User: The target is the bacterial UPF0102 protein A2Z77_06675.

Target sequence: MNRQEVGKLGEKLAQKFLKKRGYRIRETGFRCRHGEIDIIAQKKDCLVFVEVRTKSNLNFGTPEESITQAKKEKLIASALTYTTTHQDLPSLWRIDVVAIELDDKGKTKRIELIENAVEQVSRSDC

Starting minibinder: NEALIKRLKQLAKAYNMFQEFVVSTKEELVRLKAMEKRLEERVRETGSEEDIQRLEDTREWIEDSKMDIIDLKEDRELALTLYKEVYAEYMAQ

Here is the predicted structure of the unmutated complex.
């Protein structure tokens, strides 16, 4: 699978995984001038912005490796843009990471949810 | 009206966070401009391709930071504009 196909598969797997864990998907692929948000979901009274990280066996390193500070700031700015331009949202929000590891055939080896992966976003009430 | 109050709180929070990012990005811009000055002197002294590339990268980061500040200020002002609109709606209740 090429890089584009791996990314699409990862996002599809992340959505199924999140639904089983009580997340309701509100939107996918939100774009603004600060960047992109892969998945926007809701769990109970919390709006959750989800970054999906997918790695295959052909790539060294793990998908949960630290998000750079620059990427964290772009995610926060994008989340704020969403909350500013949309109505009927929960008052609290956070950023989660779904880390997906695939084998060399594209089968799932592991999916892990890292809640509140970008701290200082919602004051942890979520 | 409870929904309008929730929206006012969300918009106020968004305004404050965009402003915080404006301030921090301005601080980074100051540091980047100081680095640019040091790299300009190094390029004059060495002329090395490595130093020239670092100077060009730093200048790109400076322009990116300037654009980020503009974008963040626009988002901050949009949050303020929306806050005023929701507040007027709340007071008309």
């Amino acid at each position: 699978m090429n890089r584009q196909e791996v990314g699409k598969l990862g996002e599809k797997l992340a959505q199924k995984f999140l639904k089983k864990r009580g997340y309701r998907i509100r939107e996918t692929g939100f774009r603004c001038r600060h960047g992109e948000i892969d998945i926007i979901a809701q769990k109970k009274d919390c709006l959750v912005f989800v970054e999906v990280r997918t790695k295959s066996n052909l790539n060294f390193g793990t998908p949960e490796e630290s998000i750079t500070q620059a990427k964290k700031e772009k995610l926060i700015a994008s989340a704020l843009t969403y909350t500013t331009t949309h109505q009927d949202l929960p008052s609290l929000w956070r950023i989660d990471v779904v880390a997906i590891e695939l084998d060399d055939k594209g089968k799932t080896k592991r999916i892990e949810l890292i809640e509140n992966a970008v701290e200082q976003v919602s004051r942890s009430d979520c | 009206n409870e929904a309008l109050i929730k929206r006012l709180k969300q918009l106020a929070k968004a305004y404050n966070m965009f402003q915080e990012f404006v301030v921090s990005t301005k601080e980074e811009l100051v540091r980047l401009k100081a680095m640019e000055k040091r790299l300009e002197e190094r390029v004059r002294e060495t002329g090395s391709e490595e130093d020239i590339q670092r100077l060009e990268d730093t200048r790109e980061w400076i322009e990116d930071s300037k654009m980020d500040i503009i974008d963040l200020k626009e988002d901050r002002e949009l949050a303020l504009t929306l806050y005023k609109e929701v507040y007027a709606e709340y007071m008309a209740q």

Reply: All structures and outcomes here are computed predictions, untested by experiment.

User: What does K13→Q do in the binder's first helix?

Reply: It scores above the starting design and becomes the incumbent. K13 has no stable contact with the target, while glutamine just brushes target W93 and S122. Losing the positive charge may matter, but such light contacts do not clearly explain the gain.

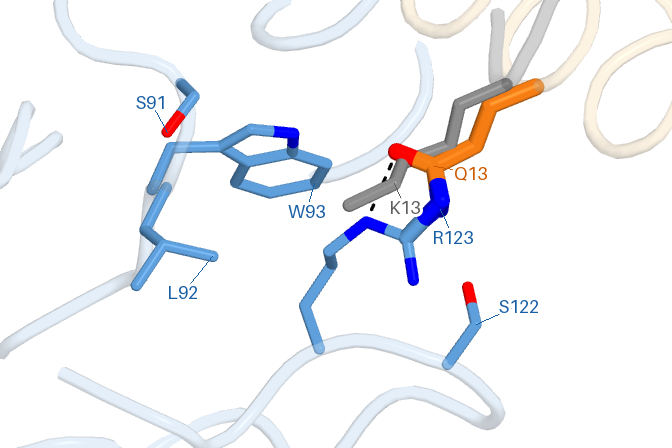
Binder K13→Q near target S91, W93 and S122, with the old side chain gray, the new one orange and target residues blue. Each close-up shows one of several predicted models, with close polar atoms joined by dashes; the description keeps to bonds found in a majority of the models.

User: With Q13 in place, what about R7→Q in the same helix?

Reply: That variant comes out far behind in the prediction. R7 hydrogen-bonds to the backbone of target T83 and T84 and rests against T84. With glutamine, the binder cannot be placed reliably. Arginine's reach and hydrogen-bond donors are probably needed to engage this target helix, and R7 stays.

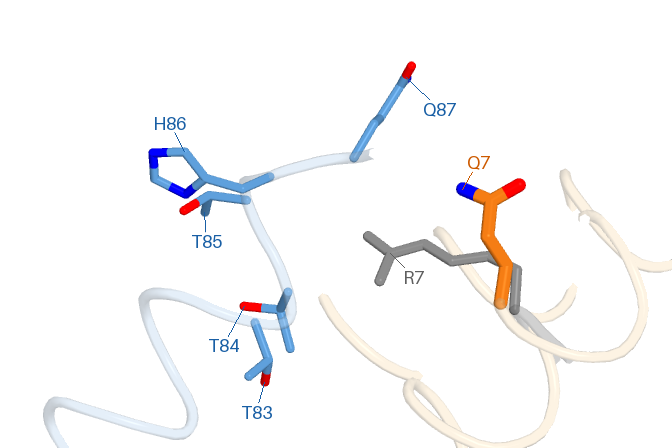
Binder R7→Q beside target T83, T84 and H86.

User: How does E28→R, farther along the first helix, fare?

Reply: It is far superior by the score and is carried forward. E28 makes no lasting target contact, whereas arginine lies against target A70 and forms a salt bridge with target E73. Binder S24 also gains a hydrogen bond to E73. The likely benefit is that an acid near the target's glutamate gives way to a complementary charge.

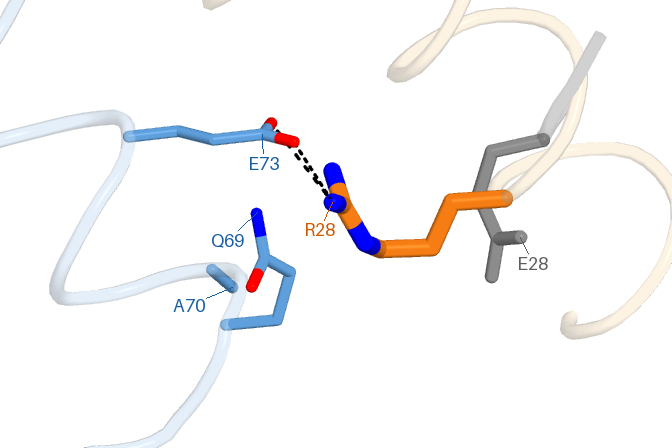
Binder E28→R with target Q69, A70 and E73.

User: And D75→N in the binder's second helix?

Reply: It scores far below the incumbent. D75 forms a salt bridge with target R33, and both hydrogen-bonds to and leans on target H34. Asparagine hydrogen-bonds to target H34 and T81 but loses the salt bridge, and binder L11 loses its packing against target T84. Since the two side chains are similar in size, the negative charge is probably what counts.

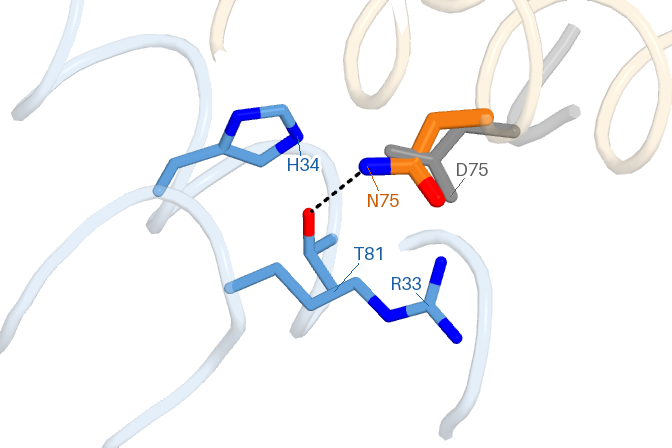
Binder D75→N among target R33, H34 and T81.

User: What happens with L11→N in the first helix?

Reply: The prediction is about level, so L11 stays. Leucine sits against target T84, which asparagine only grazes. Binder R7 also stops packing against T84, while binder M17 picks up target I76. The leucine contact appears dispensable, or the shift elsewhere compensates for it.

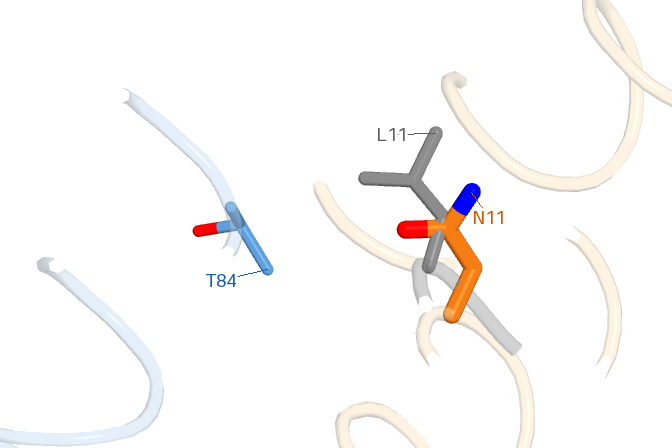
Binder L11→N next to target T84.

User: What about A14→L, one turn along?

Reply: This substitution is expected to hurt badly and is dropped. Alanine makes only glancing contact with target L80 and T84, and the leucine variant has no dependable predicted arrangement. A bulkier side chain may disturb how the helix seats, though there are no reliable new contacts to confirm that.

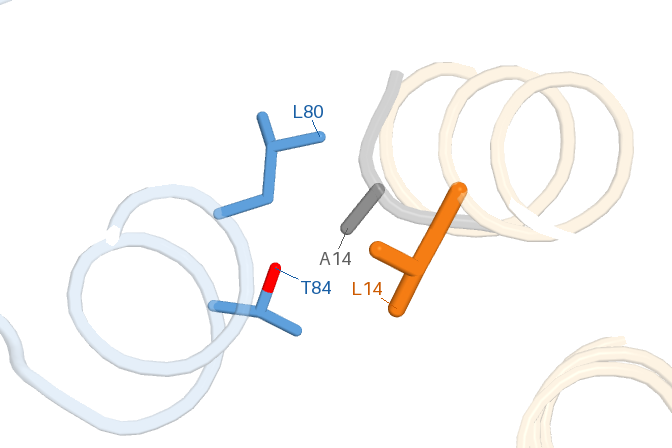
Binder A14→L with target L80 and T84.

User: And F18→E, on the next turn?

Reply: By the model, it is much less likely to bind, so F18 remains. Phenylalanine covers target A77 and L80, and with glutamate the binder's placement becomes uncertain. Presumably this nonpolar patch offers nothing to repay the cost of stripping water from a charged group.

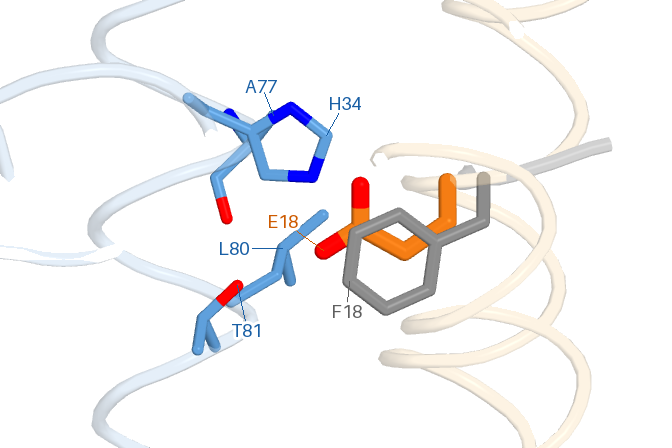
Binder F18→E, with the variant laid onto the earlier design's pose, near target H34, A77, L80 and T81.

User: What does E74→K do in the second helix?

Reply: It scores about the same as the incumbent, which keeps E74. The salt bridge to target R33 disappears, but lysine still lies along that arginine. Binder D75 meanwhile gains packing against R33 and a hydrogen bond to target T81, which may offset the loss. The charge at binder position 74 seems much less important than that at 75.

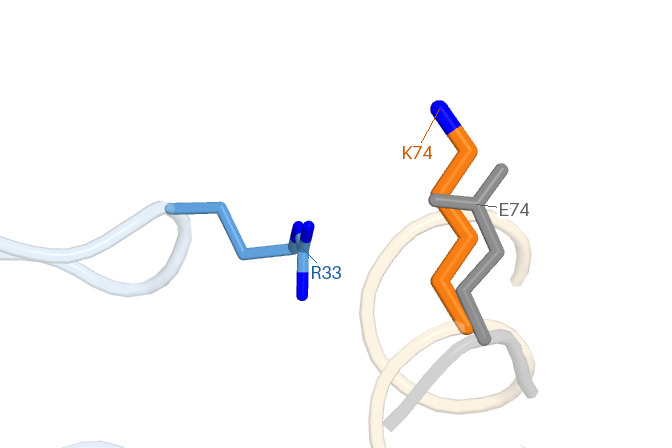
Binder E74→K beside target R33.

User: How does S24→G in the first helix compare?

Reply: It is inferior by the score, and S24 is retained. Serine hydrogen-bonds to target E73, while glycine has no persistent target contact. The missing bond is a plausible cause, and glycine's flexibility may also weaken the helix.

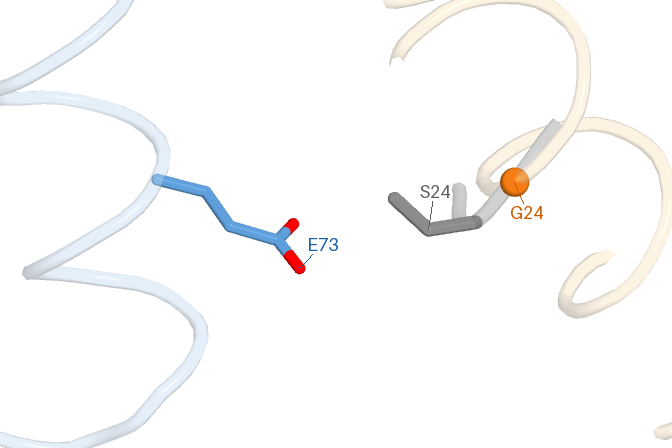
Binder S24→G near target E73.

User: What about F21→L, a turn earlier?

Reply: It comes out ahead in the prediction and joins Q13 and R28 in the incumbent. Leucine meets the same target residues as phenylalanine: E73, I76 and A77. Elsewhere, binder M17 gains contact with target W93, binder D71 gains a backbone hydrogen bond with target R33, and binder F18 loses target A77. The smaller side chain may let the binder settle a little differently, since its own partners do not explain the gain.

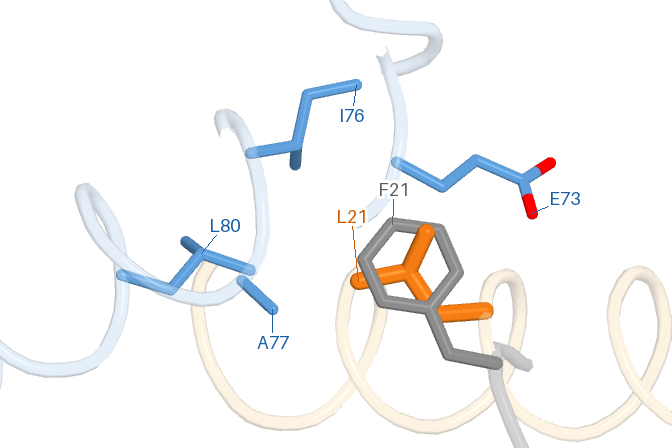
Binder F21→L with target E73, I76, A77 and L80.

User: On that incumbent, what does R28→I do?

Reply: The variant scores below it, so R28 stays. Arginine contacts target S66 and A70 and pairs with the charge of target E73, whereas isoleucine scarcely reaches E73. Binder L82 gains contact with target T84, evidently without making up the difference. With both glutamate and isoleucine behind arginine, this position seems to favor a long, positive side chain.

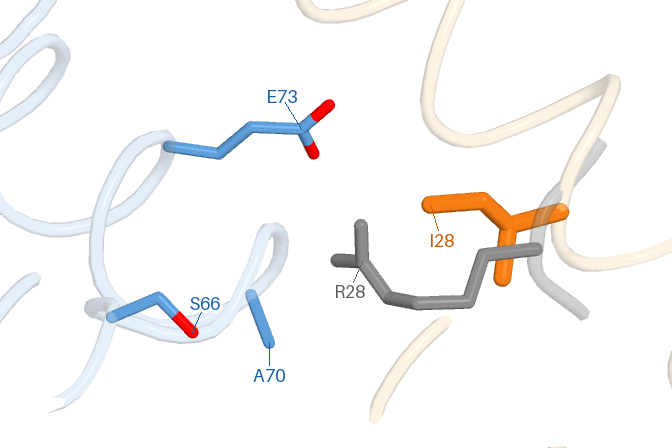
Binder R28→I with target S66, A70 and E73.

User: And Q10→V, early in the first helix?

Reply: It roughly ties with the incumbent and is not adopted. Glutamine's hydrogen bond to the backbone of target P90 gives way to valine resting against target T83 and S91. Binder K6 also loses its hydrogen bond to the backbone of target L89. The new packing may balance the lost polar contacts.

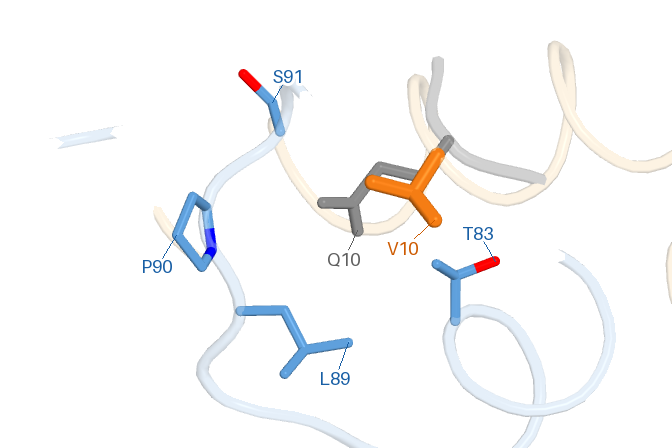
Binder Q10→V near target T83, L89, P90 and S91.

User: How does A14→L fare now that the binder carries L21?

Reply: It comes out behind the incumbent, and A14 stays. Where alanine skims target L80 and T84, leucine presses against both and against target T83. Binder Q10 loses its bond to the backbone of target P90, while binder R31 gains a hydrogen bond to target S66 and binder W61 gains contact with target A70 and K71. These distant changes suggest that the bulk shifts the whole binder. Leucine scores below alanine in both backgrounds, so added contacts need not mean a better fit.

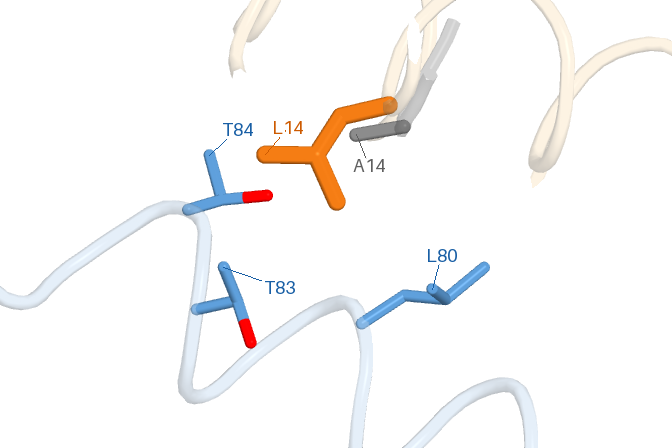
Binder A14→L beside target L80, T83 and T84.

User: What about W61→N in the second helix?

Reply: The score is essentially unchanged, and the incumbent keeps W61. Tryptophan rests on target I67, while asparagine has no consistent target partner. Despite the size of the ring, its contact appears to contribute little.

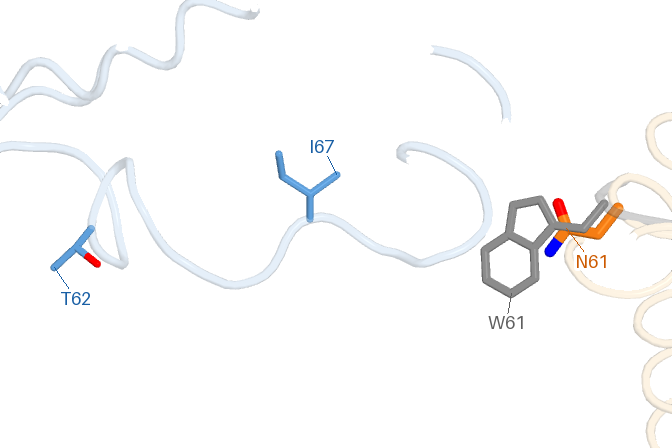
Binder W61→N near target T62 and I67.

User: And D71→E in the same helix?

Reply: It is expected neither to help nor to hurt, so D71 remains. Both acids lie against target R33 and make a backbone hydrogen bond with it, but only aspartate forms the salt bridge. That bridge seems expendable, perhaps because binder E74 and D75 also supply negative charge nearby.

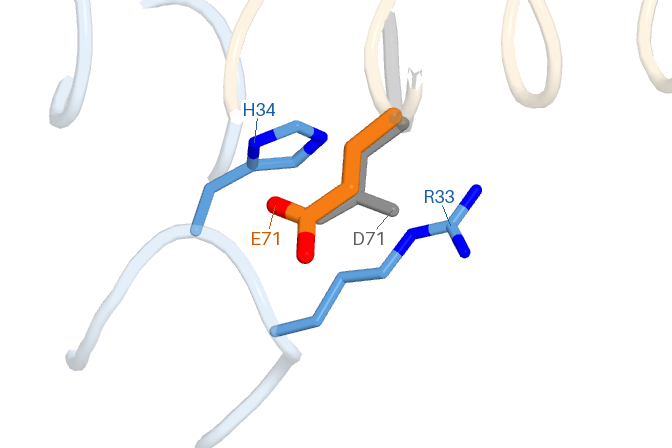
Binder D71→E with target R33 and H34.

User: What does E20→W do in the first helix?

Reply: It comes out about even and is not carried forward. Glutamate contacts target V121, and tryptophan keeps that contact while adding target E73. The extra aromatic surface brings no clear predicted benefit.

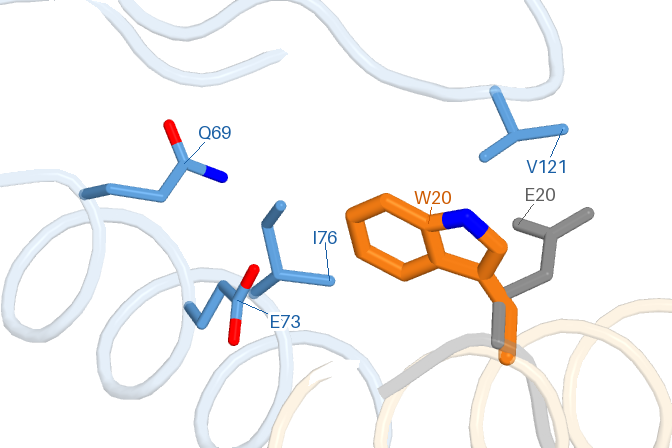
Binder E20→W among target Q69, E73, I76 and V121.

User: Which design is best overall?

Reply: The variant with K13→Q + E28→R + F21→L, which scores far above the start and has a confidently predicted interface.

Final sequence: NEALIKRLKQLAQAYNMFQELVVSTKERLVRLKAMEKRLEERVRETGSEEDIQRLEDTREWIEDSKMDIIDLKEDRELALTLYKEVYAEYMAQ

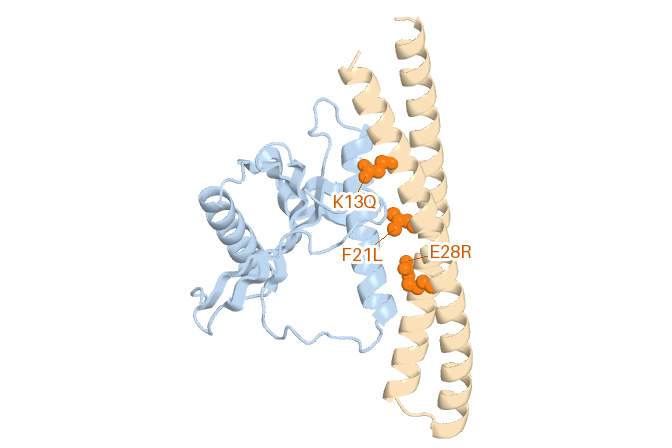
The whole final complex, with the target pale blue, the binder pale orange and the side chains that differ from the start as orange spheres.

User: What does this target want from a binder?

Reply: The predictions favor a first helix with a nonpolar middle and polar anchors on either side. In the middle, binder F18 covers target L80, and L21 meets target I76 and A77, where leucine is preferred to phenylalanine. Binder position 14 does better with a small side chain. Binder M17 also touches target L80 and W93, though no substitution tests it.

On one side, binder R7 supplies a long hydrogen-bond donor for the backbone of target T83 and T84, and glutamine is preferred to lysine at binder position 13. On the other, target E73 is served by the hydroxyl of binder S24 and the positive charge of binder R28. On the second helix, the predictions favor an acid at position 75, facing target R33 and H34.

Binder positions 10, 11, 20, 61, 71 and 74 each tolerate the one substitution tried, although combinations are untested. By the model, the binder changes to avoid are shortening R7, adding bulk at 14, putting an acid at 18, removing the hydroxyl at 24, and giving up the charge at 28 or 75.